The target was the bacterial 3-hydroxyacyl-[acyl-carrier-protein] dehydratase FabZ.

Target sequence: MSREELDKLSLIQQILPHRPPFLFVDKILELNAGTSIVTERYVSSQEVFFRGHFPGNPVMPGVLIIEALAQTSGLLMGLTLREKKSSVQNSPTGFVLTTIDMKFLIPVTPGSTLRMTSTLKKKFGNLYRFSVTGTVSEKIITKGILSLARAT

Starting minibinder sequence: GLSPRARFERLVDEYRRRVLAGEELSEEQMSDFQERVMQILKPNPRERETANAIGLQFLDDYEAIDPDDPAAVARVFLNKLAALKAQVFAGGDD

Predicted complex (target, then binder):
Amino acid sequence: MSREELDKLSLIQQILPHRPPFLFVDKILELNAGTSIVTERYVSSQEVFFRGHFPGNPVMPGVLIIEALAQTSGLLMGLTLREKKSSVQNSPTGFVLTTIDMKFLIPVTPGSTLRMTSTLKKKFGNLYRFSVTGTVSEKIITKGILSLARAT
Amino acid sequence: GLSPRARFERLVDEYRRRVLAGEELSEEQMSDFQERVMQILKPNPRERETANAIGLQFLDDYEAIDPDDPAAVARVFLNKLAALKAQVFAGGDD
Repeated sequence: MSREELDKLSLIQQILPHRPPFLFVDKILELNAGTSIVTERYVSSQEVFFRGHFPGNPVMPGVLIIEALAQTSGLLMGLTLREKKSSVQNSPTGFVLTTIDMKFLIPVTPGSTLRMTSTLKKKFGNLYRFSVTGTVSEKIITKGILSLARAT
Repeated sequence: GLSPRARFERLVDEYRRRVLAGEELSEEQMSDFQERVMQILKPNPRERETANAIGLQFLDDYEAIDPDDPAAVARVFLNKLAALKAQVFAGGDD
């Protein structure tokens, strides 16, 4: 898949069922189907969650960083399945976040560009385990392991 | 046709017999077993949740052993099979 095709938000929305305001991936920077993906999210100062988290000290909630990494991981699997099919069927890839083991090292503030990397470490039936990393300005702000279960 | 419970129990018993007879299942075969369980349990969402939890526990246990130690692999997979048999349809004995 070309870089220009990977830059399209429409591709992300074809693969993921998520929509604003609960879509946390803006574009795909790299894809190694079946192996890894790199995505990006601009964390605007206008994000609604900054109003409550926290007044006078805005930081992106860790649980939303986890959701962004989970969406990135689901996108890897959805794009991998699409490359293996010649079918025109537009079946959404349904995954449920099941386990999380994460470290949060640096707060993500308004105006940050969050880069997310997800690497498939294990596929076991309907169960998938990923090594994930978030970076801002080439500094690791979070890293860990998350698991998804395919819903169907 | 057989009910989902009957098909599930048949599948679990089949794999238990194979492992007890000395068959060394590959990771791919154990992965296929997980997939087949989830397909059988499609009409049973509570049972699917229980099977997923057992599968995640197996994956943790499996990652903690040497995969080239067939006795350890058999032990953790037999533990999964026992948990599946005991827990997935536990309410069905009422």

All structures and binding outcomes described here were predicted by computation, not measured.

The first mutant was N52F+L56V. In the starting binder, which served as the template, N52 hydrogen-bonded to target N126, and L56, also on helix 3, packed against target T98, T99 and L127. The pair was predicted to render the binder far less sticky. No reliable bound arrangement emerged. Losing the polar amide or shortening the leucine could each have been responsible.

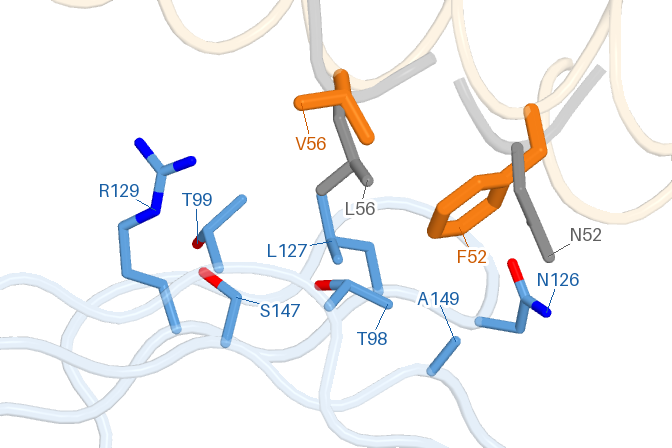
N52F+L56V near target T98, T99, N126 and L127, with old side chains gray, new ones orange and target residues blue. The close-ups each come from a single predicted structure, whose polar contacts are dashed; the description keeps to bonds found in a majority of the models.

Q34Y replaced a helix 2 glutamine that lay against target F124, G125 and L127 and hydrogen-bonded to N126. It was a large loss for predicted binding. The tyrosine kept only the F124 contact, and packing shifted elsewhere, with binder M38 leaving target N126. The rigid ring probably could not follow the target's loop and bond to it as glutamine had.

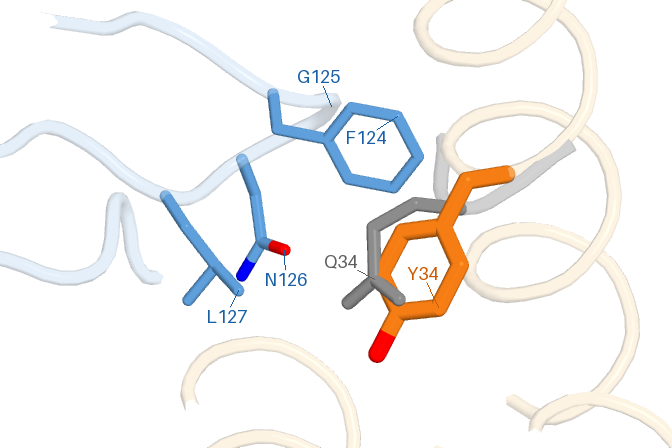
Q34Y beside target F124, G125, N126 and L127.

S31A+D60N changed both interface helices. S31 touched target F124 and hydrogen-bonded to the G125 backbone, while D60 formed a salt bridge with target R129. The mutations weakened modelled binding. A31 still touched F124 but had no hydroxyl to offer, N60 made only a neutral hydrogen bond to R129, and binder L59 lost touch with that arginine. Either mutation might have carried the cost.

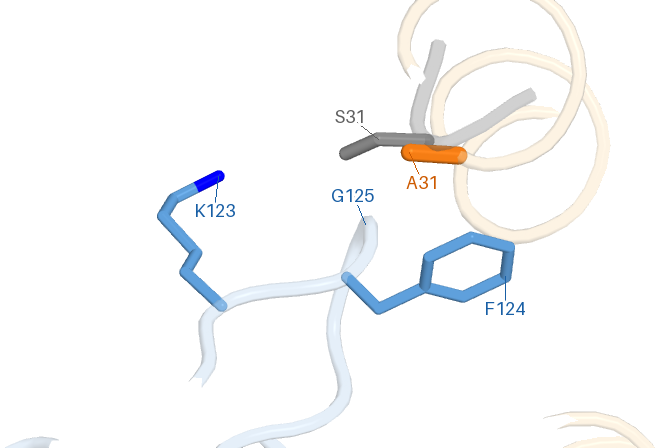
S31A next to target F124 and G125.

S31H+R48K altered the same serine along with R48, which hydrogen-bonded to the backbone of target A151. The binder became far less sticky in the prediction, and its placement was uncertain. Histidine may have been too bulky so near the target's backbone, or lysine a poor substitute for arginine's broad hydrogen-bonding group.

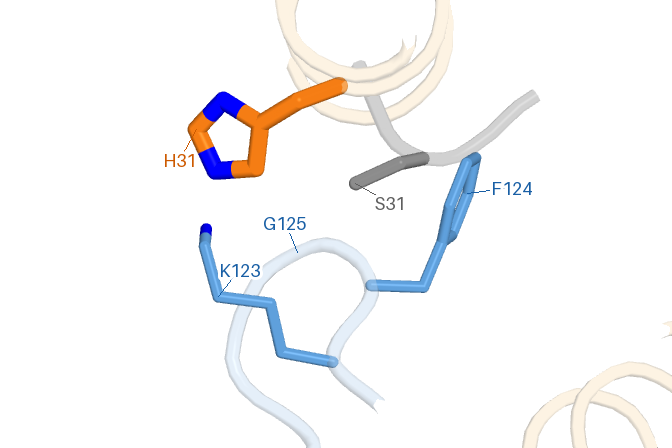
S31H next to target K123, F124 and G125.

F58H+L59F changed neighbors on helix 3. Both packed against target F124, and L59 also reached K122 and R129. This was a heavy loss for computed binding, leaving no trustworthy complex to inspect. A more polar ring at 58 and a bulkier residue at 59 plausibly disturbed the hydrophobic fit around F124.

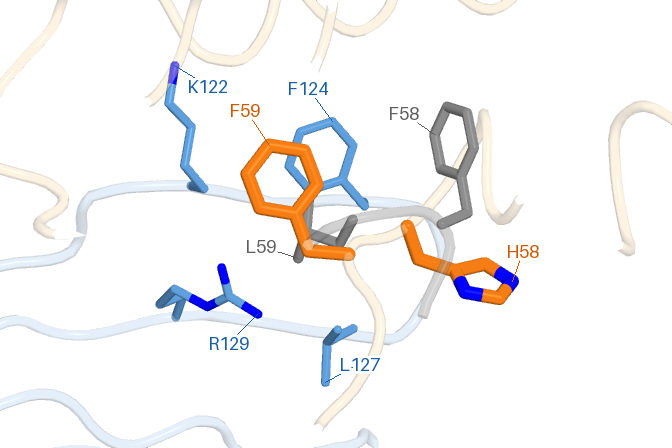
F58H+L59F among target K122, F124, L127 and R129.

Q34L+N52F replaced both binder amides that hydrogen-bonded to target N126. It greatly weakened predicted binding, and the binder could not be placed with confidence. Neither replacement could form side-chain hydrogen bonds, which suggested that N126 needed polar partners.

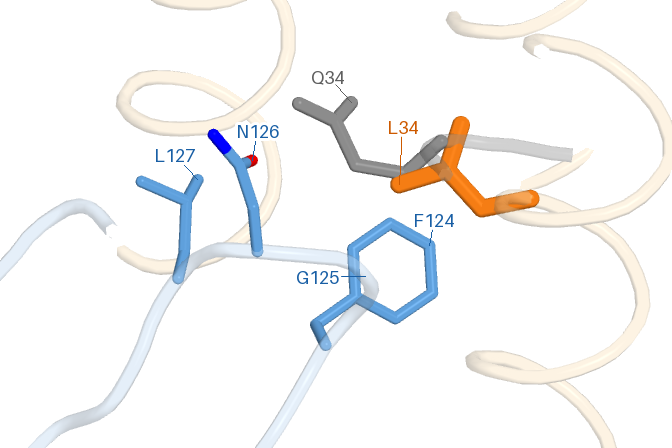
Q34L beside target F124, G125, N126 and L127.

In M38H+P45R, the helix 2 methionine had rested on target N126, while the helix 3 proline had no lasting target contact. The pair was predicted to make the binder stickier, and this mutant became the template. H38 packed against target N126 and A151 and hydrogen-bonded to N126 and the R150 backbone. Binder N52 gained contact with target L127, while L59 lost K122 and R129. R45 made no steady contact, so the histidine's polar ring was the likelier cause, although it was not tested alone.

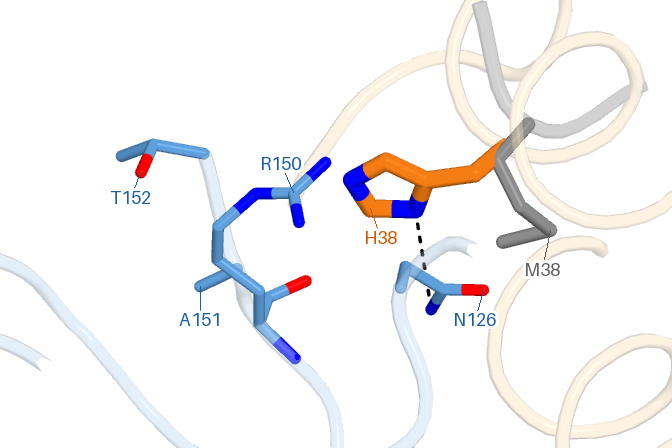
M38H among target N126, R150, A151 and T152.

Q34M+E35V returned to the glutamine and added its neighbor, which touched target G125, hydrogen-bonded to the N126 backbone and formed a salt bridge with R150. The mutant was a large loss for modelled binding. M34 retained only F124 and V35 only G125, while binder H38 lost its contacts with target R150 and A151. Hydrophobic side chains apparently could not sustain the polar network around these loops.

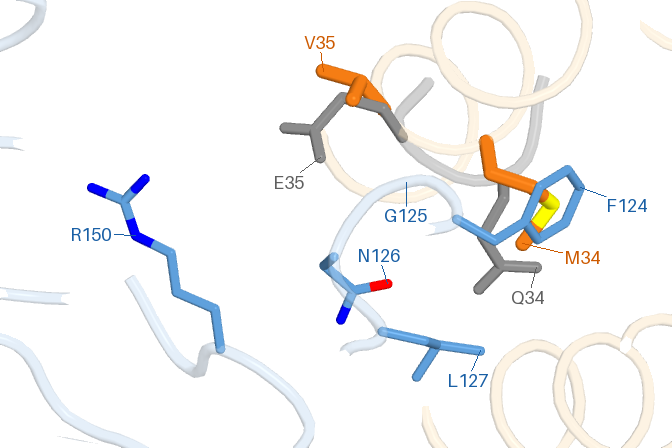
Q34M+E35V facing target F124, G125, N126 and R150.

D60Q removed the charge from the aspartate paired with target R129. It had essentially no effect on predicted binding, and the template stayed as it was. Q60 made no stable target contact, so this salt bridge seemed dispensable, perhaps because binder E63 also paired with R129. That hinted that S31A had been the costlier half of S31A+D60N, though the template and replacement differed.

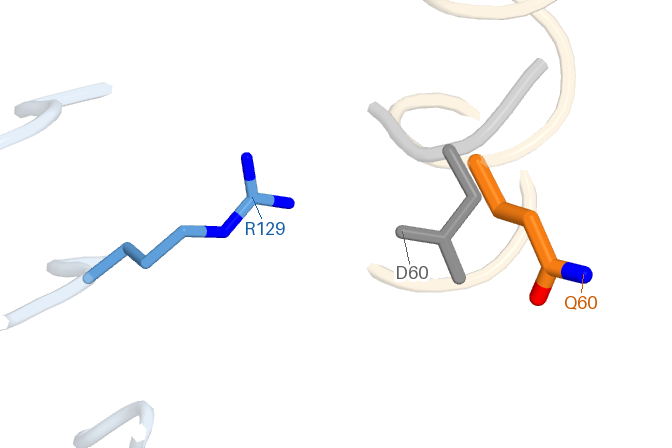
D60Q near target R129.

G55S+L56F enlarged a glycine that grazed target L127 and a leucine that packed against T98 and L127. In the prediction, the binder was about as sticky as before, and neither mutation was kept. S55 still only brushed L127, while F56 extended its packing to target R129 and S147. The strand surface evidently had room for a ring, but broader contact brought no clear benefit.

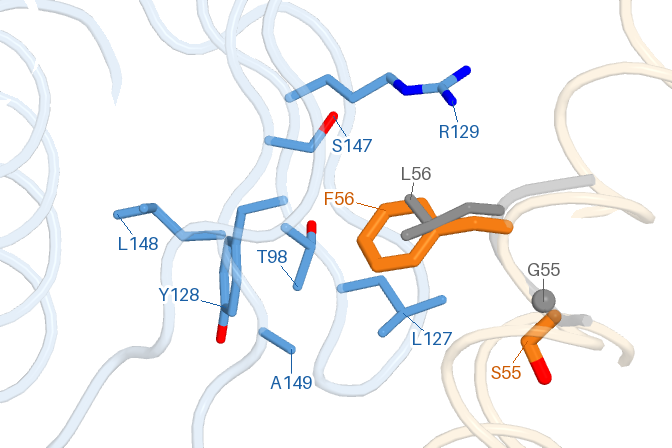
G55S+L56F against target T98, L127, R129 and S147.

R45E reversed the charge of a binder residue with no steady hold on the target. It was computed to be roughly binding-neutral and was not retained. E45 likewise found no partner. Arginine's charge therefore seemed unimportant to the earlier gain, though removing the proline might still have contributed.

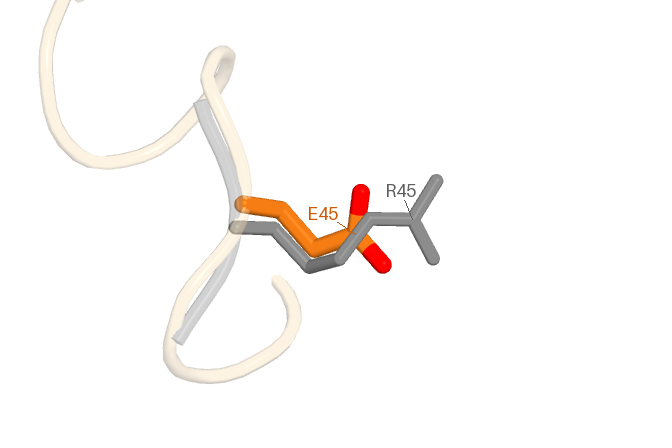
R45E, with no target residue close enough to be drawn.

K80F changed a helix 4 lysine that only skimmed target F124. It improved predicted binding and was carried into the template. F80 packed against F124, while binder M30 lost its contact there. Binder S31 added a backbone-to-backbone hydrogen bond with target G125, and L59 regained K122. An aromatic ring probably covered the target's phenylalanine better than a flexible, charged lysine had.

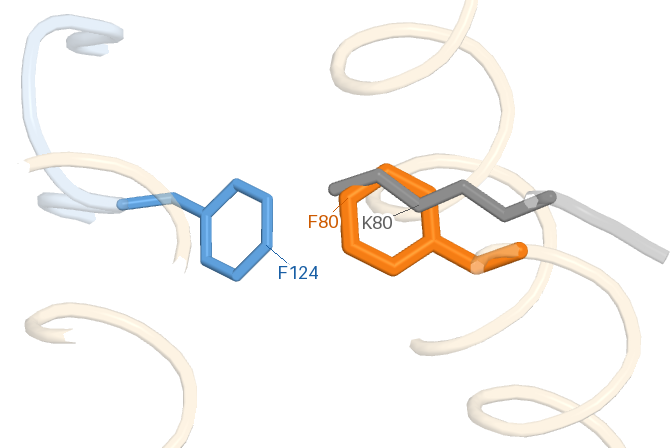
K80F beside target F124.

Q87N shortened a helix 4 glutamine that had no persistent target contact. It left the binder's predicted stickiness about the same and was set aside. The asparagine also stayed clear of the target, consistent with a position outside the interface.

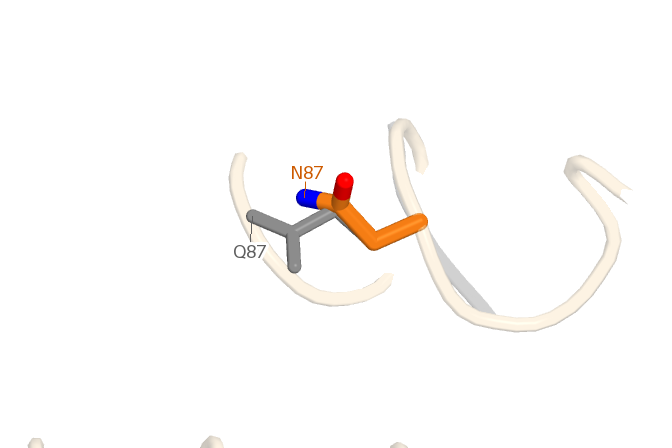
Q87N, with no target residue near enough to show.

H38R+Q39T replaced the histidine that bonded to target N126 and packed against N126 and A151, plus a glutamine that lightly touched R150 and T152. The pair was a loss for computed binding and was dropped. R38 still rested on N126 but lost the hydrogen bond and brought positive charge close to target R150, while T39 made no lasting contact. Repulsion and the missing bond were plausible causes, although Q39T may have shared the blame.

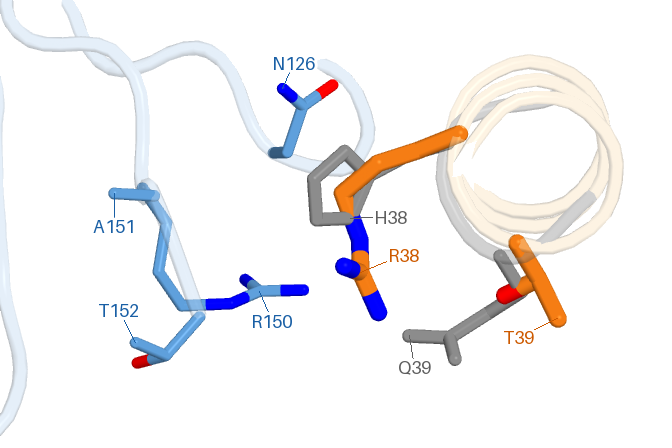
H38R+Q39T near target N126, R150, A151 and T152.

A86R put a long, charged side chain on helix 4, where alanine had made no steady target contact. It had little effect on modelled binding and was not adopted. The arginine found no target partner either, which likely explained the indifference.

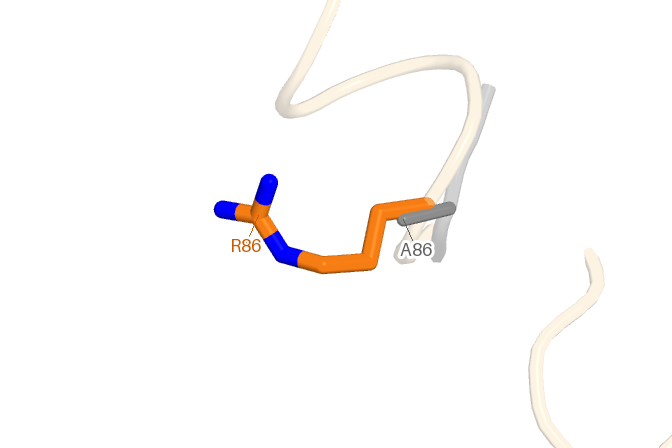
A86R, with no target residue within drawing range.

G55A added a methyl group where the binder's glycine just brushed target F124 and L127. The binder was predicted to be no more or less sticky, so glycine stayed. A55 packed against F124, and binder L56 picked up target T99, but these additions were apparently too minor to matter.

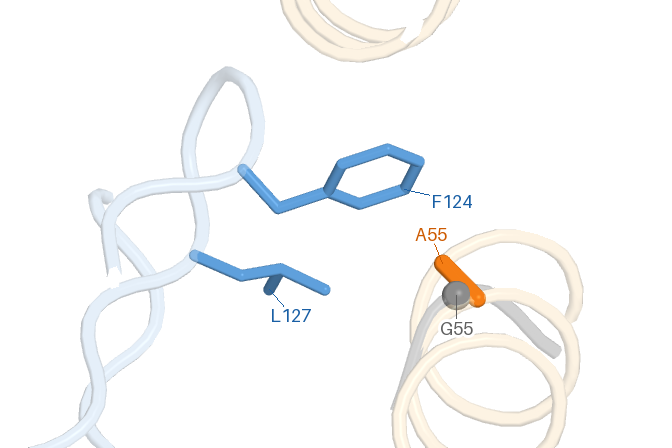
G55A near target F124 and L127.

The best design overall was M38H+P45R+K80F. It was predicted to bind far better than the starting binder, with a confidently modelled interface.

Final sequence: GLSPRARFERLVDEYRRRVLAGEELSEEQMSDFQERVHQILKPNRRERETANAIGLQFLDDYEAIDPDDPAAVARVFLNFLAALKAQVFAGGDD

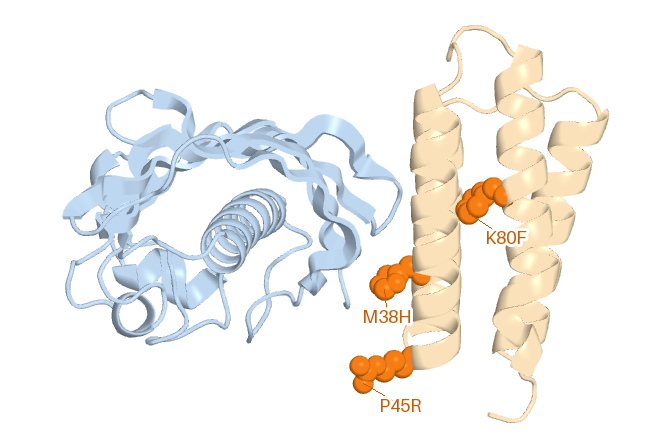
The final complex, with the target pale blue, the binder pale orange and the side chains that differ from the start as orange spheres.

The predictions favored a binder that gave target F124 hydrophobic cover and the adjoining G125 and N126 loop polar partners. Binder F58, L59 and F80 supplied the cover, with the aromatic ring at 80 the only gain traced to a single mutation. The loop was held by a small hydroxyl at 31, amides at 34 and 52, a histidine at 38 and an acid at 35 that also paired with target R150. The evidence for Q34 was direct, while that for the others came from double mutants.

Along the target's strands, binder position 56 accepted leucine or phenylalanine, and E27, D60 and E63 met target K122 and R129, though D60 appeared expendable. Positions 45, 55, 86 and 87 tolerated the replacements tried on their own. The predictions argued against trading the loop's hydrogen-bonding partners for hydrophobic or bulky residues, disturbing F58 and L59 together, and placing positive charge beside target R150.